# Editing a nanobody against ribosomal protein eL31

The target was the archaeal large ribosomal subunit protein eL31.

Target sequence: MSQHSPRVHVIPLGDAWKASRLRRTDAAVRLVKEYAMRHGKASVVKISPKVNEILWANSRQSPPRRIRVVLEKEDEDTVVVRLENEASAEEKE

Starting nanobody, numbered sequentially along the chain: QVQLQESGGGLVQAGESLRLSCAASGGLTSDSSMGWFRQAPGKEREFVASIKIRNGNTYAMDFVKGRFTISRDNSKNTLYLQMNSLKPEDTAVYYCAAVQPSYTPEYIIYTWYWGQGTQVTVSS

Every structure and binding effect described here was predicted by computation, and none was measured.

1. The first step made the edit P101->V in the binder's CDR3, where the proline had no stable contact with the target. It was predicted to be beneficial and gave the new working design. The valine made no stable contact either, so the contacts did not explain the gain.

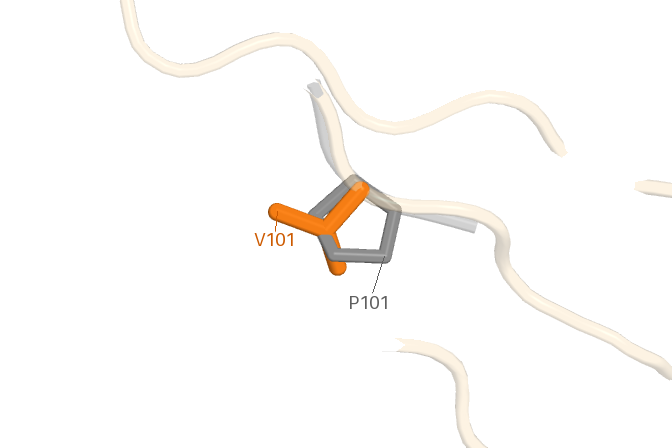
P101->V, with no target residue near enough to draw; close-ups show the old side chain in gray, the new in orange and target residues in blue. The close-ups each come from a single predicted structure, whose polar contacts are dashed; only those that persist from model to model count as bonds in the text.

2. Y107->V replaced a CDR3 tyrosine that lay against target K46, I47, S48 and V80. The variant ranked far lower and was dropped. No reliable binding pose emerged, perhaps because a short, branched side chain could not cover the surface that the ring had spanned.

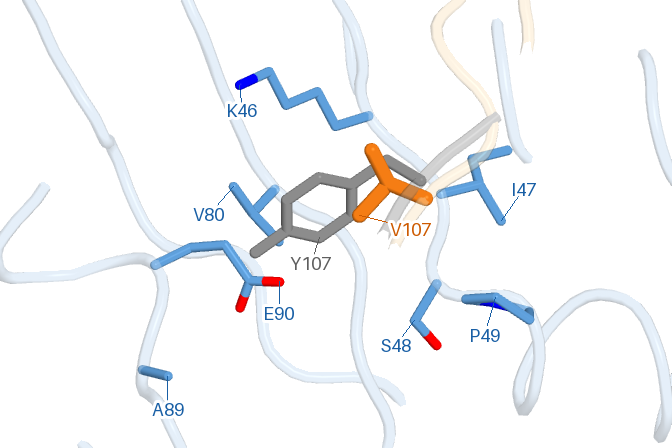
Y107->V beside target K46, I47, S48 and V80.

3. Y107->M was paired with Y110->G. Binder Y110, also in CDR3, rested on target K33 and I47 and formed a backbone hydrogen bond with target V45. The pair was predicted to be strongly deleterious and was discarded. The complex could not be modelled with confidence. Removing two rings probably cost much packing, and glycine may have loosened the backbone, but neither edit could be blamed separately.

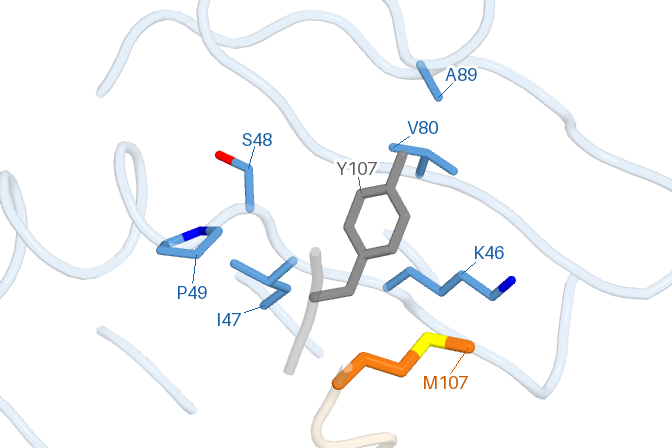
Y107->M, overlaid on the earlier design's pose, near target K46, I47, S48 and V80.

4. This step combined Y59->M in CDR2, where the tyrosine touched target A19, with Y107->W at the patch around target K46 and V80. The variant ranked higher, and both edits entered the working design. Binder M59 lay against target D26, A27 and R30, while W107 kept the tyrosine's contacts and added target A89 and K92. A flexible methionine and a larger ring plausibly covered more surface, although their separate contributions were unknown.

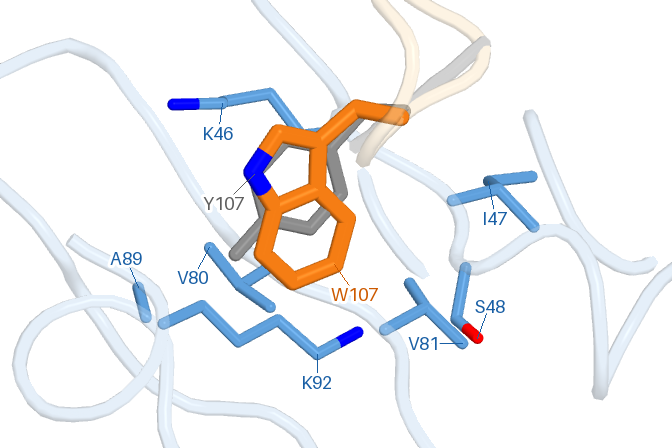
Y107->W with target K46, I47, S48, V80, A89 and K92.

5. N57->Q lengthened a CDR2 side chain that touched and hydrogen-bonded to target R23. The edit was predicted to be neutral, so the asparagine stayed. Glutamine kept the contact without the hydrogen bond, suggesting that this bond contributed little.

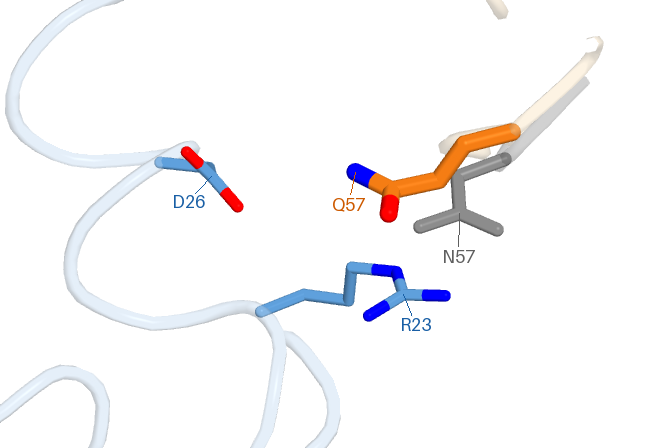
N57->Q near target R23 and D26.

6. K52->Y replaced the CDR2 lysine that formed a salt bridge with target D26. The variant was predicted to bind more weakly and was set aside. The tyrosine found no lasting partner, and a new contact between binder D62 and target K18 apparently did not compensate. The likely cost was the loss of a positive charge opposite the aspartate.

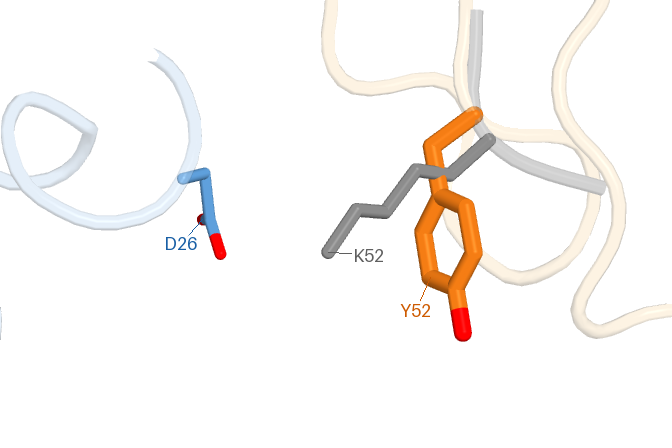
K52->Y opposite target D26.

7. W112->Y changed a CDR3 tryptophan that packed against target K33, E34, M37 and S43, with a backbone hydrogen bond to S43. This edit was predicted to boost binding and was carried forward. Tyrosine gave up the E34 contact but kept the rest. The smaller ring may have fitted more comfortably, though the contacts alone did not account for the improvement.

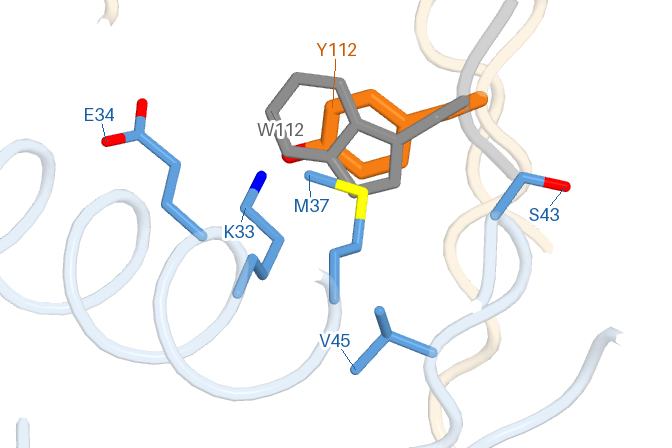
W112->Y among target K33, E34, M37 and S43.

8. N57->R altered the binder asparagine that, in the current working design, simply rested against target R23. The ranking was essentially unchanged, and the edit was not adopted. The arginine still touched R23 and brought its positive charge near target R23 and R60. Such repulsion may have been softened by exposure to solvent.

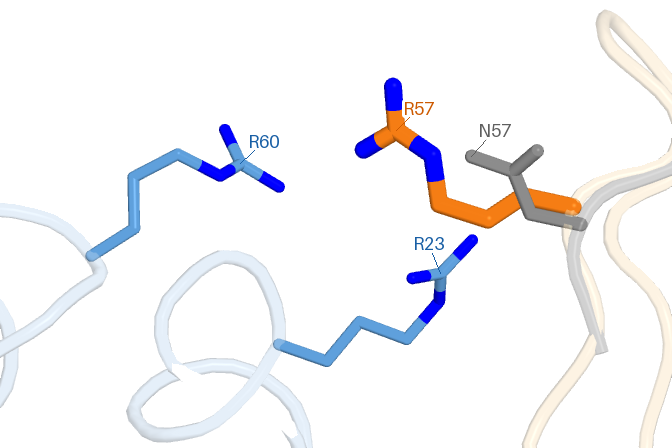
N57->R near target R23 and R60.

9. I109->T put a smaller, polar residue in place of a CDR3 isoleucine that leaned on target K46. The predicted effect was neutral, and isoleucine was retained. Threonine made the same contact. Both side chains branch at the beta carbon, a shape suited to extended backbone, which may have mattered more than hydrophobicity.

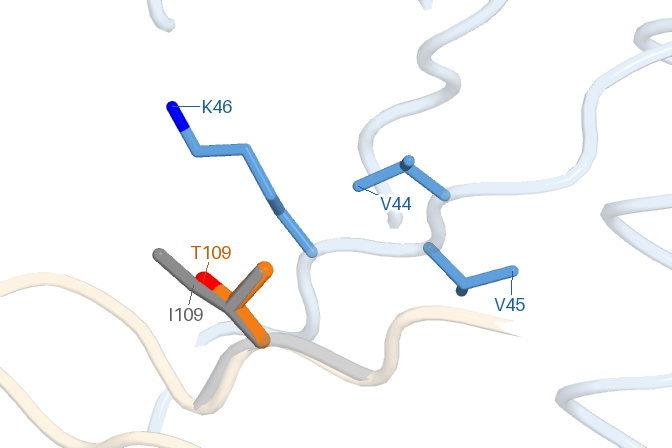
I109->T beside target V44, V45 and K46.

10. N57->D placed a negative charge where the binder asparagine met target R23. The variant ranked about level with the working design and was not taken up. Aspartate formed a salt bridge with R23, but its attraction may have been offset by the cost of shedding water from the charged groups.

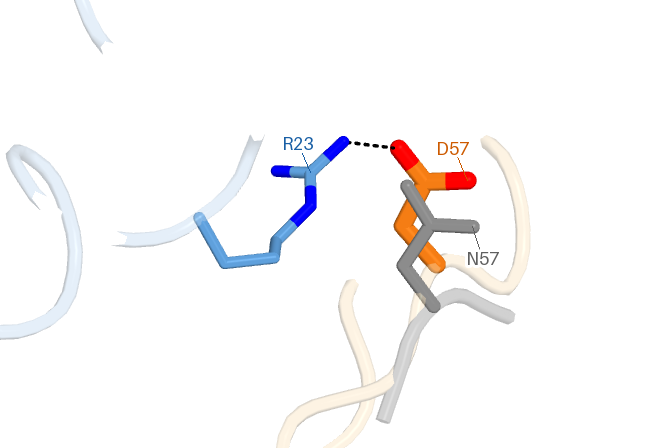
N57->D next to target R23.

11. Y112->L exchanged the binder ring that lay on target K33, M37 and S43 for an aliphatic side chain. Predicted binding diminished sharply, and the tyrosine stayed. Leucine preserved the M37 and S43 contacts, including the backbone hydrogen bond, but lost K33. Tryptophan and tyrosine had both reached that lysine, so an aromatic face against its long side chain was probably important.

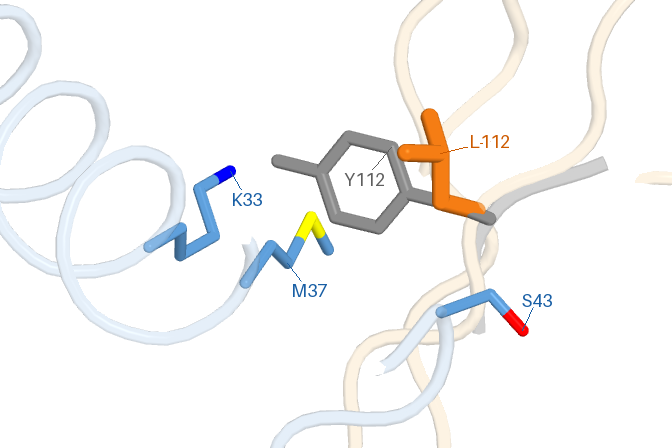
Y112->L with target K33, M37 and S43.

12. N57->S shortened the binder side chain resting on target R23. The edit made no appreciable difference to the ranking and was left out. Serine only grazed R23. With amide, positive, negative and small residues all ranking alike, this position appeared to bear little of the interface.

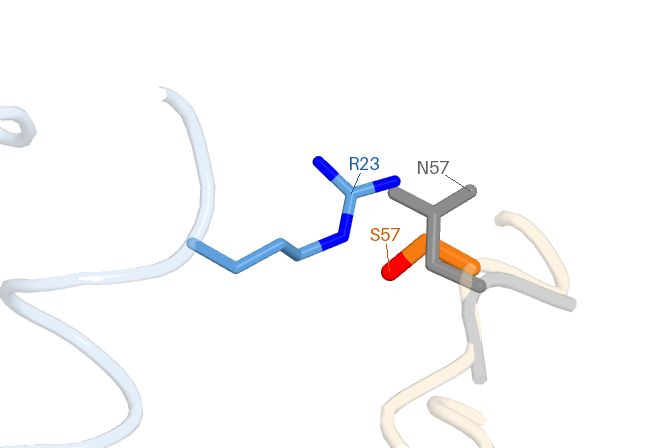
N57->S near target R23.

13. W107->M removed the binder ring that covered target K46, I47, S48, V80, A89 and K92. The variant ranked lower, so tryptophan remained. Methionine kept the first four contacts and gained target R82, but lost A89 and K92, and binder E106 also parted from K92. A broad ring seemed useful for bridging the target's strands and its C-terminal helix. The pose survived here, hinting that Y110->G had done much of the damage in step 3, although the surrounding design differed.

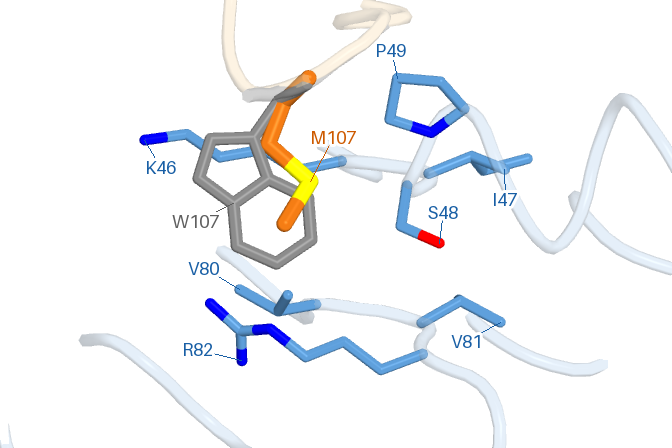
W107->M with target K46, I47, S48, V80 and R82.

14. V99->Y enlarged a CDR3 residue that only brushed target K33. It was predicted to be deleterious and was not kept. The tyrosine made equally little contact, while binder Y112 gained a hydrogen bond to K33. These contacts did not explain the decline, though the added bulk may have strained the loop.

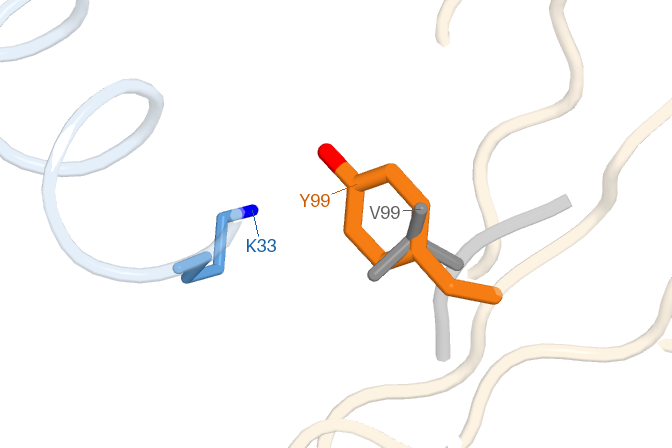
V99->Y near target K33.

15. I109->F and Y112->R were made together, changing the binder's contact with target K46 and its ring on target K33, M37 and S43. The variant ranked far below the working design and was abandoned. Its placement on the target was uncertain. Arginine removed the ring and could have been repelled by K33, but the phenylalanine might also have contributed.

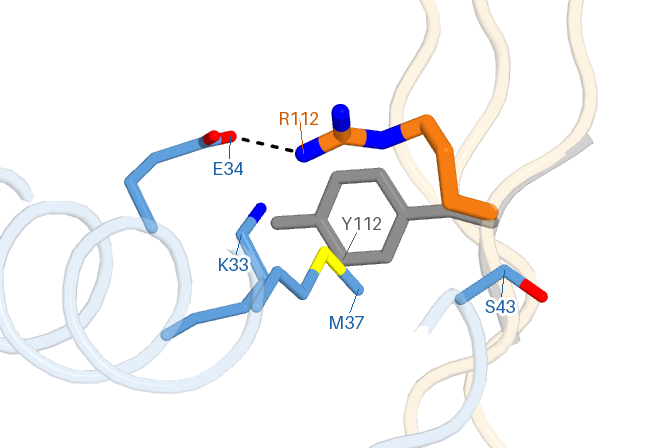
Y112->R among target K33, E34, M37 and S43.

16. T111->P replaced a CDR3 threonine in only light contact with target S43 and V44. The edit was predicted to diminish binding greatly and was rejected. No dependable pose was found. Proline lacks an amide hydrogen and restricts the backbone, so it probably distorted the stretch between binder Y110 and Y112, both of which made backbone hydrogen bonds to the target.

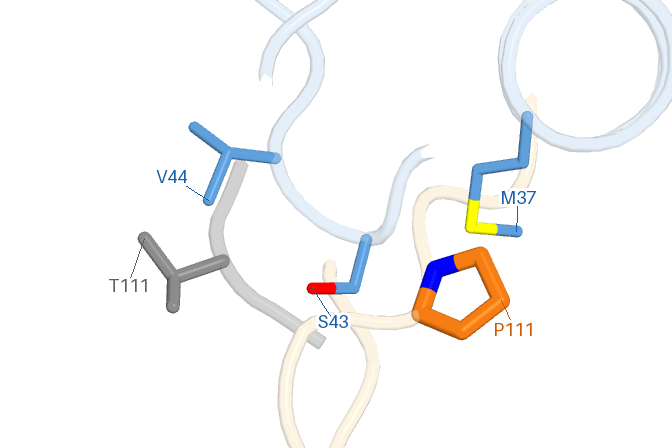
T111->P, overlaid on the earlier design's pose, near target M37, S43 and V44.

17. I108->L was combined with I109->S in CDR3. Binder I108 touched target N52 and made a backbone hydrogen bond with target I47, while I109 lay against target K46. The pair was predicted to be severely deleterious, and neither edit was kept. The model gave no trustworthy arrangement of the complex. Losing two adjacent beta-branched residues may have destabilized the extended backbone, but their effects were not separated.

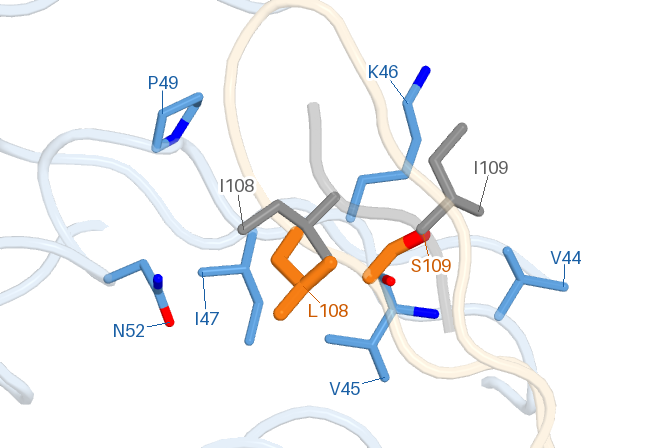
I108->L and I109->S, overlaid on the earlier design's pose, beside target V45, K46, I47 and N52.

The best design overall came from step 7 and carried P101->V, Y59->M, Y107->W and W112->Y. It ranked far higher than the starting nanobody, and its interface was predicted with confidence.

Final sequence: QVQLQESGGGLVQAGESLRLSCAASGGLTSDSSMGWFRQAPGKEREFVASIKIRNGNTMAMDFVKGRFTISRDNSKNTLYLQMNSLKPEDTAVYYCAAVQVSYTPEWIIYTYYWGQGTQVTVSS

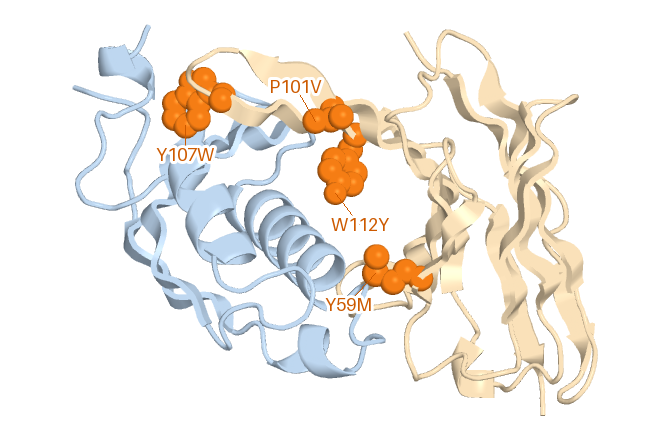
The final complex, with the target in pale blue, the binder in pale orange and side chains that differ from the start as orange spheres.

Against eL31, the predictions favored an extended CDR3 whose residues 108, 110 and 112 made backbone hydrogen bonds to target I47, V45 and S43. Binder position 107 preferred a large aromatic, with tryptophan reaching from target K46 and V80 to A89 and K92. Position 112 needed a ring against target K33 and M37, and tyrosine ranked above tryptophan. Binder I108 and Y110 appeared worth keeping, though each was changed only in a pair, and position 109 accepted isoleucine or threonine.

Elsewhere, the predictions favored binder K52 opposite target D26, and valine at 101 for reasons the contacts left unclear. Binder M59 against target D26, A27 and R30 belonged to a beneficial pair, while position 57 tolerated every residue tried. Framework residues F37, E44, F47 and W114 met target E34, R38, R30 and M37, respectively, but were never varied. The predictions argued against non-aromatic residues at binder positions 107 and 112, proline at 111, tyrosine at 99 and loss of the positive charge at 52.